# Editing a minibinder against phosphoenolpyruvate–glycerone phosphotransferase

A phenylalanine stands on a helix of the target, phosphoenolpyruvate–glycerone phosphotransferase (possibly a single domain of it), among methionines, an isoleucine and acidic glutamates. A 72-residue helical binder is modelled against this patch. All structures and binding outcomes here are predictions, with no assay behind them.

Target sequence: MTDYGIVIVSHQKDVAKGIVALIREVAKDVAITYVGGTEDGGIGTSFEQVAAAISQNPKDKLLAFFDLGSAKMNLEIAIEMSDKQVELMLVPILEGSYTAAALLQANAAIDMIESELSEMTLNK

Starting binder: MTTEQRMDRLVARWEAEMLNPENLDKYSGFMDGNAEEIERFFLGSDDPEDRAAGRILQRLRAAYAELRRRAQ

In silico complex, binder last:
């Protein structure tokens, strides 16, 4: 019983797909959407695809993970425009999303998930 | 909140960091790439609230470009 889903944003399609594949091994019931690369399969992000990953996730509360700074800014705009509650996670994309997904699958409370993730927060 | 108000709020959070002359190189990729794409998306909308939001981003990009020009 989780109110939260996960959004994965990477500058490369295969990176995003690989992260989701790892997560699904431990989090079969967690709602995950992702985007990586440009629409033609190149390096970068597309604002429209980021916005779609948020809107198409079936959950109204989301934890969003990203790999590079321009993905962060696309996410910030998409989050600002969305009616959903989206929390931008400043943690390593793979370790952070994997941990969050596993805890969501185990029905951990969001406070516990945020506490576990806070120990990974990039000291930057 | 309207789309315009949401964009205004976001841009207000960004301005001090992005329009700081010491940070101009840091944000050039965003301003000339991602922000241009997003500006076109909003300015091309049939919804006047989206177009108003696009103009806010357009003004931020114009201010950035002016600061970049003056720094050269």
């Amino acid at each position: 019983m989780t109110d939260y889903g996960i959004v994965i944003v990477s500058h490369q399609k295969d990176v995003a797909k690989g992260i989701v594949a790892l997560i699904r091994e431990v989090a079969k019931d967690v709602a995950i959407t992702y985007v990586g690369g440009t629409e033609d399969g190149g390096i970068g992000t597309s604002f429209e695809q980021v916005a779609a990953a948020i809107s198409q996730n079936p959950k109204d509360k989301l934890l969003a993970f990203f790999d590079l700074g321009s993905a962060k800014m696309n996410l910030e705009i998409a989050i600002e425009m969305s009616d959903k509650q989206v929390e931008l996670m400043l943690v390593p994309i793979l370790e952070g999303s994997y941990t969050a997904a596993a805890l969501l699958q185990a029905n951990a409370a969001i406070d516990m998930i945020e506490s576990e993730l806070s120990e990974m927060t990039l000291n930057k | 909140m309207t789309t315009e108000q949401r964009m205004d709020r976001l841009v207000a959070r960004w301005e001090a960091e992005m329009l700081n002359p010491e940070n101009l190189d840091k944000y050039s990729g965003f301003m000339d790439g991602n922000a241009e794409e997003i500006e076109r998306f909003f300015l091309g909308s049939d919804d006047p609230e989206d177009r108003a939001a696009g103009r806010i981003l357009q003004r931020l990009r114009a201010a950035y470009a002016e600061l970049r020009r003056r720094a050269q």

Each candidate is made from the incumbent, the best design so far, and compared with it. Edited residues belong to the binder, and their contact partners to the target.

## p.Arg9Tyr and p.Phe30Leu

Problem: Arg9, on the binder's first helix, forms a salt bridge with target Glu80. Phe30, on the second, rests on Met73. Do these edits cost any predicted binding?

Solution: Yes, a great deal, and no reliable pose emerges. Tyrosine lacks arginine's charge and leucine offers less surface than phenylalanine, so either may be responsible.

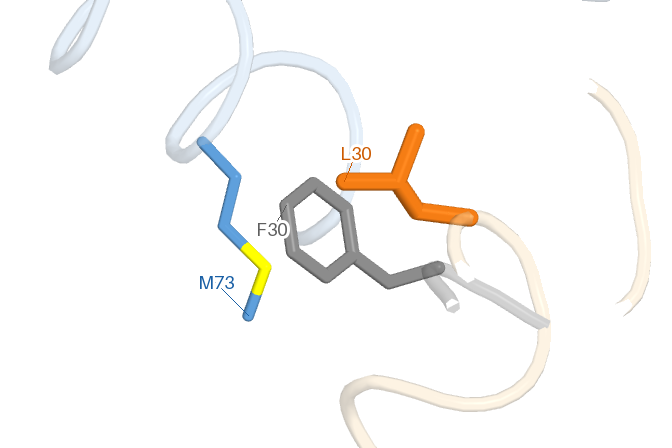
p.Phe30Leu overlaid on the incumbent's pose near Met73, with the old side chain gray, the new one orange and target residues blue. Dashes in these pictures mark polar contacts in a single prediction; some don't hold up in repeat predictions, and the text doesn't count them.

## p.Ile38Val and p.Phe41Tyr

Problem: On the second helix, Ile38 touches target Phe47 and Ile77, while Phe41 touches Phe47 and Glu48. True or false: this pair would favor predicted binding.

Solution: True, strongly, and this candidate becomes the incumbent. Val38 keeps Phe47 but leaves Ile77, and Tyr41 keeps both partners. Elsewhere, binder Thr3 reaches Met81, Phe30 reaches Ser70, Arg13 switches its salt bridge from Glu80 to Glu76, and Arg6 loses Met81 and Asp83. The smaller valine may let the binder settle differently, though neither edit is tested alone.

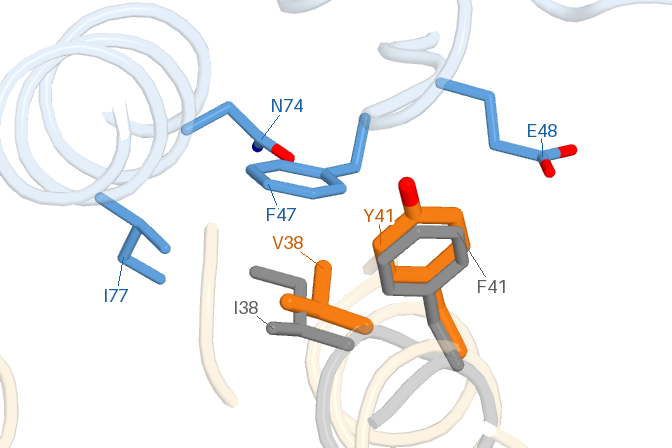
p.Ile38Val and p.Phe41Tyr with target Phe47, Glu48, Asn74 and Ile77.

## p.Arg6Met, p.Phe30Lys, p.Asn34Met and p.Tyr41Ala

Problem: Arg6 hydrogen-bonds to target Glu80's backbone, and Asn34 to Thr45's backbone and Asn74. Phe30 covers Ser70, Met73, Asn74 and Ile77, and Tyr41 covers Phe47 and Glu48. Which way does predicted binding move?

Solution: Sharply downward, leaving the binder's placement uncertain. Losing hydrogen-bonding groups and aromatic rings together probably strips too much from the interface.

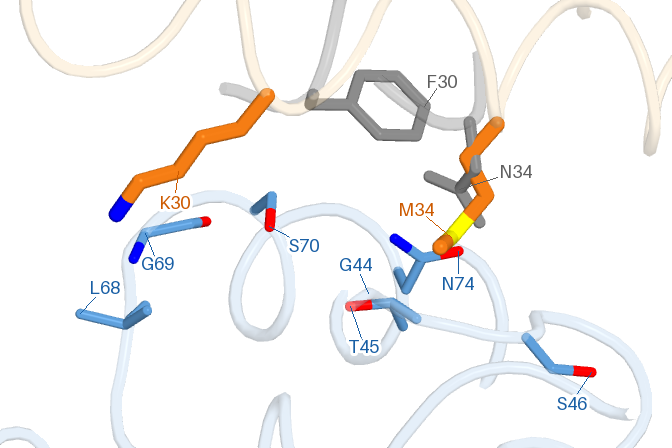
p.Phe30Lys and p.Asn34Met overlaid on the incumbent's pose near target Thr45, Ser70 and Asn74.

## p.Arg9His and p.Leu10Lys

Problem: Arg9 pairs with target Glu80, and Leu10 lies against Glu76, Ile77 and Glu80. Is there a predicted cost to binding?

Solution: Yes, a heavy one, with no dependable pose. Histidine is short and mostly uncharged, while lysine, despite the nearby glutamates, may sit badly against nonpolar Ile77.

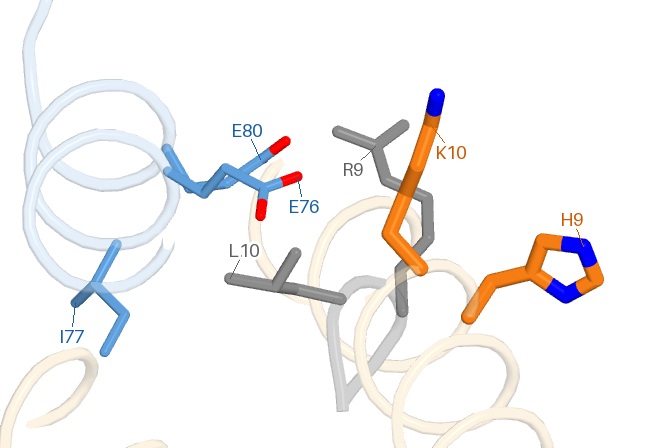
p.Leu10Lys and p.Arg9His overlaid on the incumbent's pose near target Glu76, Ile77 and Glu80.

## p.Glu37Ser and p.Phe42Tyr

Problem: Glu37 sits near the like-charged target Glu39. Phe42 nestles against Phe47, Ile77 and Met81. True or false: these edits would favor modelled binding.

Solution: False; they would disfavor it. Ser37 makes no lasting contact, and Tyr42 loses Ile77. A hydroxyl may suit this greasy spot poorly, outweighing any relief from charge repulsion.

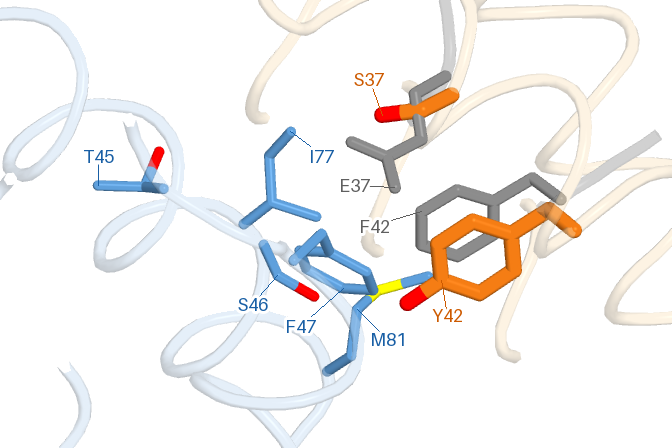
p.Phe42Tyr and p.Glu37Ser with target Ser46, Phe47, Ile77 and Met81.

## p.Arg6Met and p.Arg13Asn

Problem: Arg6 lies along target Glu80 and bonds to its backbone, while Arg13 forms a salt bridge with Glu76. Where does predicted binding go?

Solution: Far downward, and the binder finds no convincing position. Both edits remove positive charge facing an acidic helix, a likely cause.

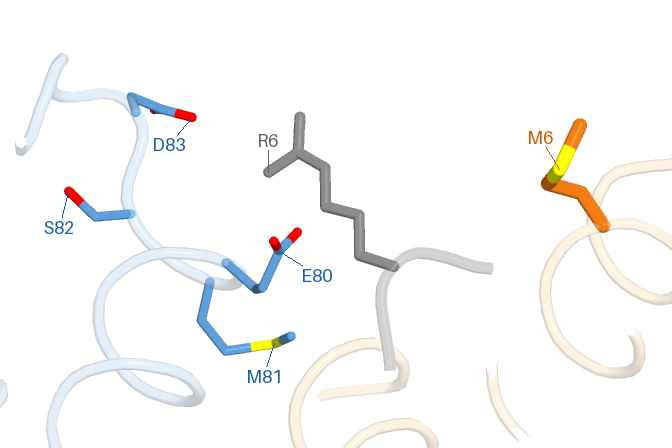
p.Arg6Met overlaid on the incumbent's pose near target Glu80, Met81, Ser82 and Asp83.

## p.Trp14Phe, p.Lys26Asp, p.Glu37Phe and p.Val38Ile

Problem: Trp14 covers target Met73, Glu76 and Ile77 and hydrogen-bonds to Glu76. Lys26 grazes Met73, Glu37 neighbors Glu39, and Val38 touches Phe47. Do these edits cost any computed binding?

Solution: Yes, binding is predicted to weaken. Phe14 loses Ile77 and the hydrogen bond, Asp26 still grazes Met73, Phe37 finds no steady partner, and Ile38 regains Ile77. Binder Asn34 loses its bond to Thr45, Phe42 leaves Ile77, and Arg13 nears the like-charged target Lys72. The smaller ring at position 14 is one plausible cause.

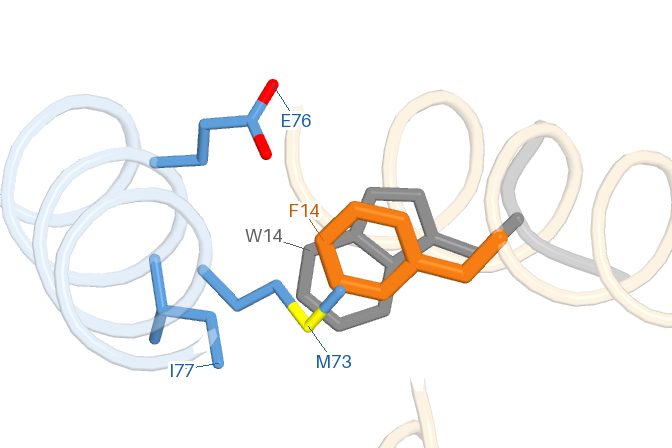
p.Trp14Phe with target Met73, Glu76 and Ile77.

## p.Arg9Ile, p.Arg13Ser, p.Glu37Ser and p.Leu57Met

Problem: Arg9 and Arg13 pair with target Glu80 and Glu76. Glu37 is near Glu39, and Leu57, on the third helix, brushes Ile77. True or false: this set would favor predicted binding.

Solution: False; it would strongly disfavor it, and no trustworthy pose remains. Giving up the salt bridges is the likeliest explanation.

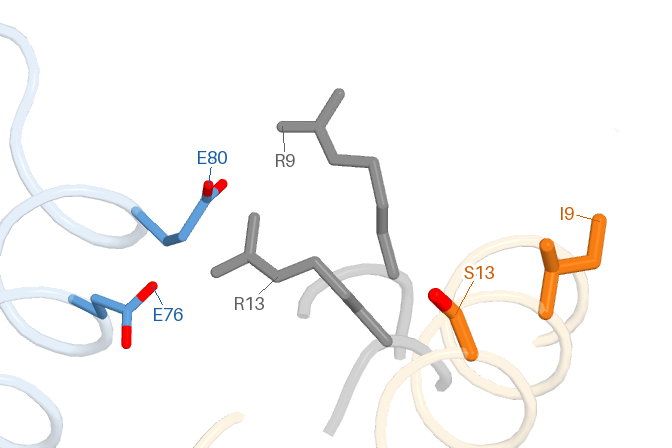
p.Arg13Ser and p.Arg9Ile overlaid on the incumbent's pose near target Glu76 and Glu80.

## p.Arg6Val, p.Trp14Lys, p.Asn34Trp and p.Tyr41Trp

Problem: Arg6 hydrogen-bonds to target Glu80, Trp14 to Glu76, and Asn34 to Thr45 and Asn74. Trp14 also covers Met73 and Ile77, while Tyr41 meets Phe47 and Glu48. Which direction does modelled binding take?

Solution: Steeply downward, with the pose unresolved. Lysine cannot supply tryptophan's broad face, and the new tryptophans may crowd the second helix's contacts.

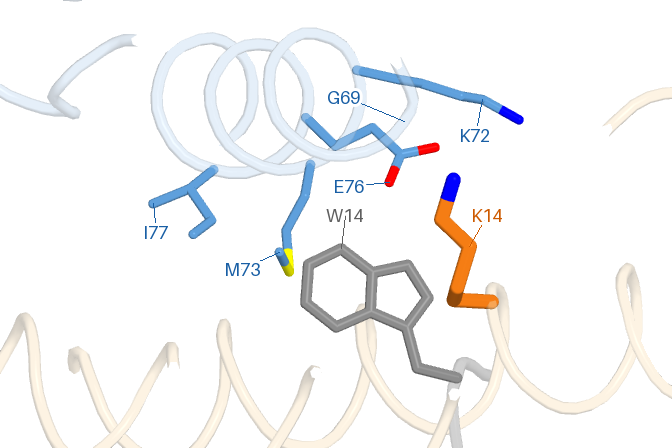
p.Trp14Lys with target Lys72, Met73, Glu76 and Ile77.

## p.Arg6Lys and p.Asn34Leu

Problem: Arg6 bonds to target Glu80's backbone, and Asn34 to Thr45's backbone and Asn74. Does this pair cost any predicted binding?

Solution: Yes, a large amount. Lys6 still touches Glu80 without the hydrogen bond, and Leu34 merely skims Ile77. Binder Phe30 loses Ser70 and Asn74, and Val38 loses Phe47. Preserving charge at position 6 and rough size at 34 apparently does not make up for the lost hydrogen bonds.

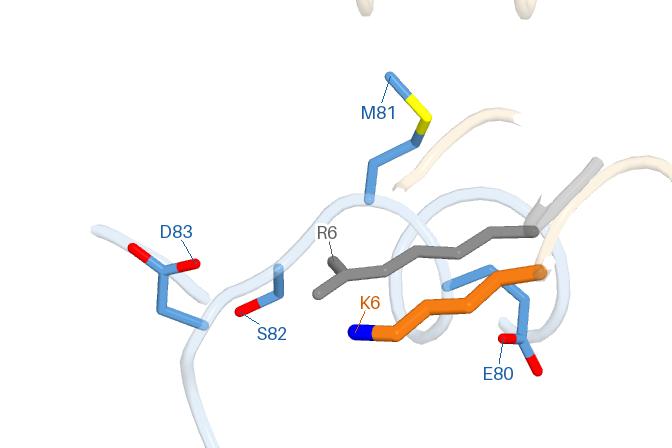
p.Arg6Lys with target Glu80, Met81, Ser82 and Asp83.

## p.Arg6Leu and p.Phe42Trp

Problem: Arg6 holds target Glu80's backbone, and Phe42 contacts Phe47, Ile77 and Met81. True or false: these edits would favor computed binding.

Solution: False; it falls greatly, and the binder cannot be placed with confidence. Leucine's side chain donates no hydrogen bond, and tryptophan may overfill the space.

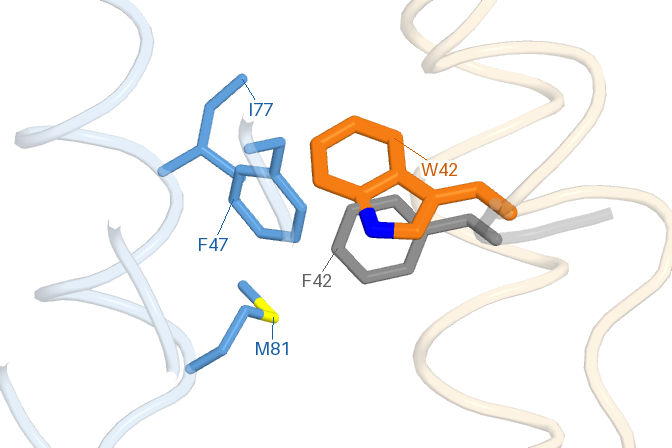
p.Phe42Trp overlaid on the incumbent's pose near target Phe47, Ile77 and Met81.

## p.Met7Leu and p.Leu57Ile

Problem: Met7 rests on target Met81, and Leu57 only brushes Ile77. Which way does predicted binding move?

Solution: Upward, and the new incumbent carries both edits. Leu7 touches Ile77 as well as Met81, and Ile57 settles against Ile77. Reshaping these nonpolar side chains at similar size seems to improve their fit.

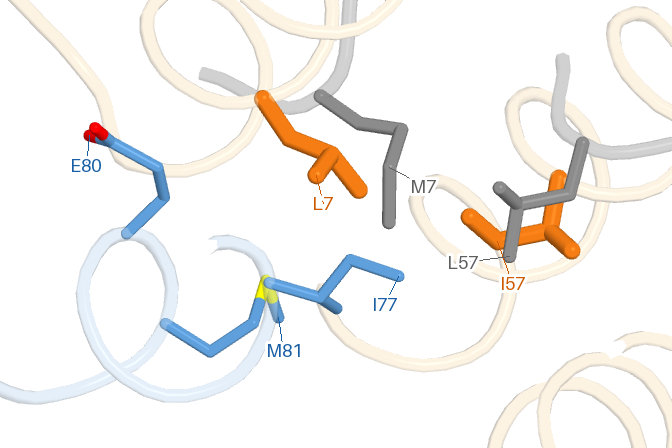
p.Met7Leu and p.Leu57Ile with target Ile77, Glu80 and Met81.

## p.Leu10Ala, p.Trp14Phe, p.Tyr41Asn and p.Ile57Phe

Problem: Leu10, Trp14 and Ile57 all touch target Ile77. Leu10 also meets Glu76 and Glu80, Trp14 meets Met73 and Glu76, and Tyr41 covers Phe47 and Glu48. Is any modelled binding lost?

Solution: Yes, much of it, and no credible pose appears. The smaller side chains probably leave gaps, while Phe57 may be too bulky.

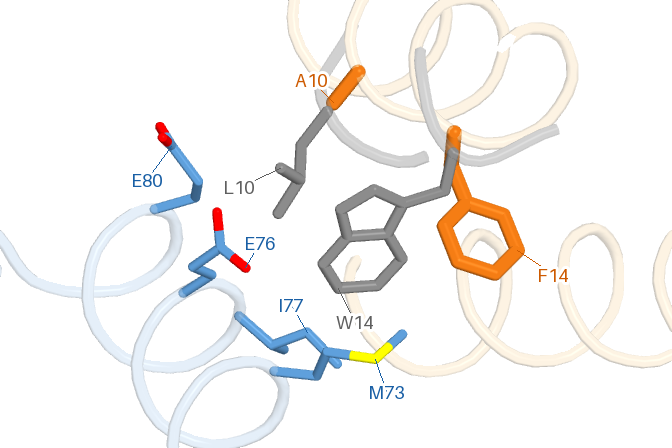
p.Leu10Ala and p.Trp14Phe overlaid on the incumbent's pose near target Met73, Glu76, Ile77 and Glu80.

## p.Phe42Met and p.Ala53Arg

Problem: Phe42 contacts target Phe47, Ile77 and Met81, and Ala53, on the third helix, also touches Met81. True or false: this pair would favor predicted binding.

Solution: False; it drops steeply, leaving the pose in doubt. Methionine lacks the rigid ring, and a long, charged arginine may not fit where alanine sits.

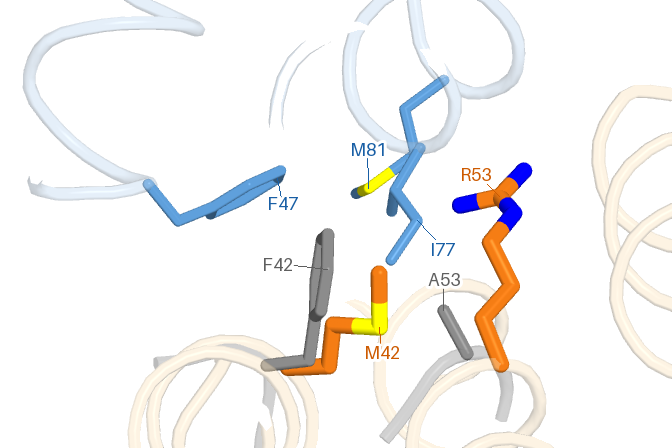
p.Phe42Met and p.Ala53Arg with target Phe47, Ile77 and Met81.

## p.Thr3Pro, p.Glu4Ala, p.Leu19Ala and p.Gly29Asp

Problem: Thr3 touches target Met81, Gly29 grazes Ser70, and Glu4 and Leu19 have no steady partner. Where does computed binding go?

Solution: Upward, and all these edits join the incumbent. Pro3 keeps Met81, Ala4 brushes it, Ala19 stays clear, and Asp29 still grazes Ser70. Binder Arg6 gains a hydrogen bond to Ser82's backbone, although Leu10 leaves Ile77 and Glu37 approaches Glu39. Proline may steady the helix's start, and removing Glu4 may ease repulsion, but the contacts single out no cause.

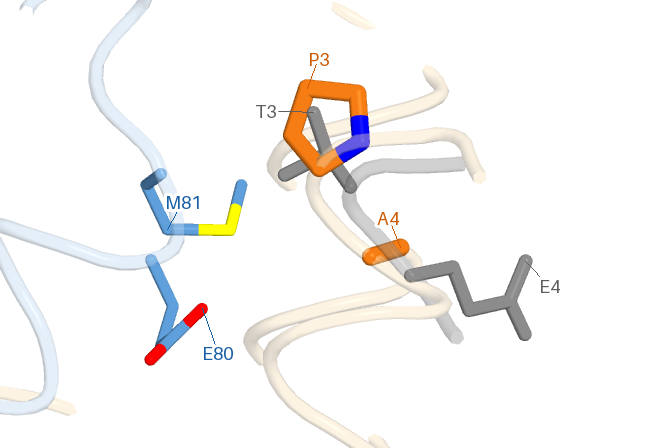
p.Thr3Pro and p.Glu4Ala with target Glu80 and Met81.

## p.Arg6Tyr, p.Leu10Ile, p.Asp29Ser and p.Phe42Met

Problem: Arg6 now bonds to the target backbone at Glu80 and Ser82 and forms a salt bridge with Glu80. Leu10 touches Glu76 and Glu80, Asp29 grazes Ser70, and Phe42 meets Phe47, Ile77 and Met81. Do these edits cost predicted binding?

Solution: Yes, severely, with no settled pose. Losing arginine's polar network or phenylalanine's ring could each explain it.

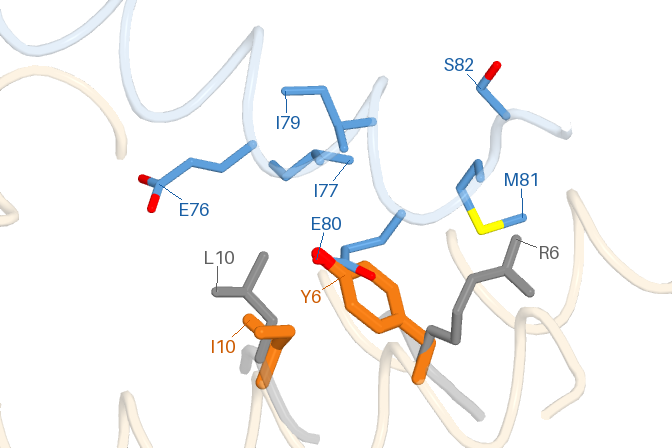
p.Arg6Tyr and p.Leu10Ile overlaid on the incumbent's pose near target Glu76, Glu80 and Ser82.

## p.Leu7Asp and p.Asp29Asn

Problem: Leu7 lies against target Ile77 and Met81, while Asp29 just reaches Ser70. True or false: this pair would favor modelled binding.

Solution: False; it would disfavor it greatly, and placement becomes unreliable. Aspartate is the likelier culprit, bringing negative charge against nonpolar residues and near Glu80.

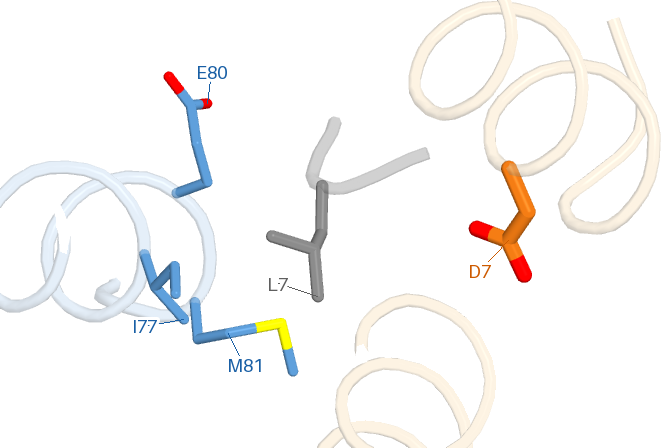
p.Leu7Asp overlaid on the incumbent's pose near target Ile77, Glu80 and Met81.

## p.Arg6Glu and p.Leu7Phe

Problem: Arg6 engages target Glu80 and Ser82, and Leu7 touches Ile77 and Met81. Which direction does predicted binding move?

Solution: Far downward, without a reliable pose. Glutamate probably turns attraction to Glu80 into repulsion, and phenylalanine may add crowding.

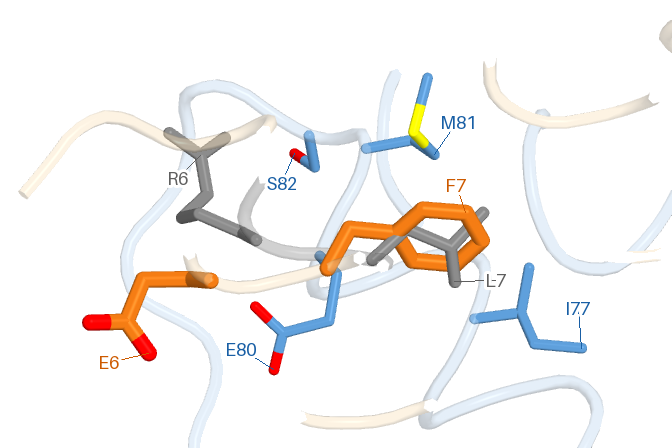
p.Leu7Phe and p.Arg6Glu overlaid on the incumbent's pose near target Ile77, Glu80, Met81 and Ser82.

## p.Arg6Pro, p.Phe30Tyr, p.Phe42Lys and p.Ile57Val

Problem: Arg6 holds target Glu80 and Ser82, and Phe30 spans Ser70, Met73, Asn74 and Ile77. Phe42 meets Phe47, Ile77 and Met81, and Ile57 meets Ile77. Is there a cost in computed binding?

Solution: Yes, a large one, and the pose is uncertain. Proline removes arginine's bonds and may distort the helix, while lysine puts charge into the nonpolar patch.

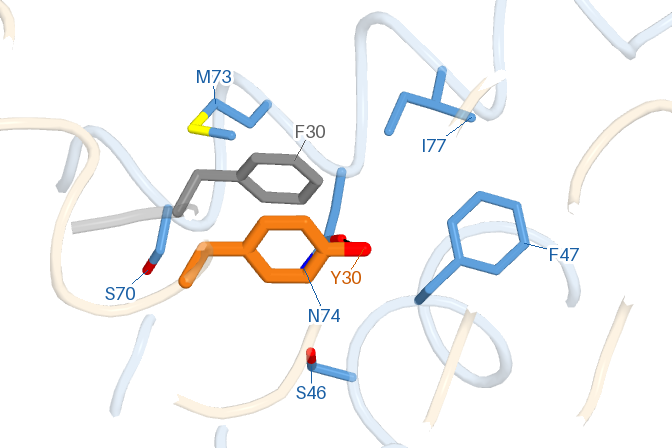
p.Phe30Tyr with target Ser70, Met73, Asn74 and Ile77.

## What this target wants from a binder

The best design carries p.Thr3Pro, p.Glu4Ala, p.Met7Leu, p.Leu19Ala, p.Gly29Asp, p.Ile38Val, p.Phe41Tyr and p.Leu57Ile. It is predicted to bind far better than the start, with a confidently modelled interface.

Final binder: MTPAQRLDRLVARWEAEMANPENLDKYSDFMDGNAEEVERYFLGSDDPEDRAAGRIIQRLRAAYAELRRRAQ

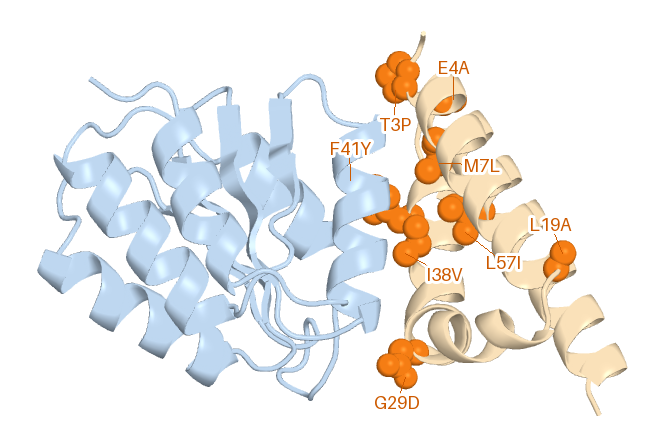
The final complex, with the target pale blue, the binder pale orange and side chains that differ from the start as orange spheres.

Because edits always come in groups, preferences at individual positions are inferences. The predictions favor close nonpolar cover of target Phe47, Ile77 and Met81, supplied by compact binder Pro3, Leu7, Val38, Ala53 and Ile57 together with the rings of Tyr41 and Phe42. Aromatic Trp14, Tyr27 and Phe30 cover target Met73, while Leu10 lies against Glu76 and Glu80.

At the edges, they favor specific polar partners: binder Arg6 for target Glu80 and the Ser82 backbone, and Asn34 for Thr45 and Asn74. Binder Arg9 and Arg13 also seem worth keeping, although their salt bridges are absent from the final model.

The predictions disfavor candidates that replace these arginines or Asn34, bring charge into the nonpolar patch, shrink Trp14, or trade Phe30 or Phe42 for anything else tried.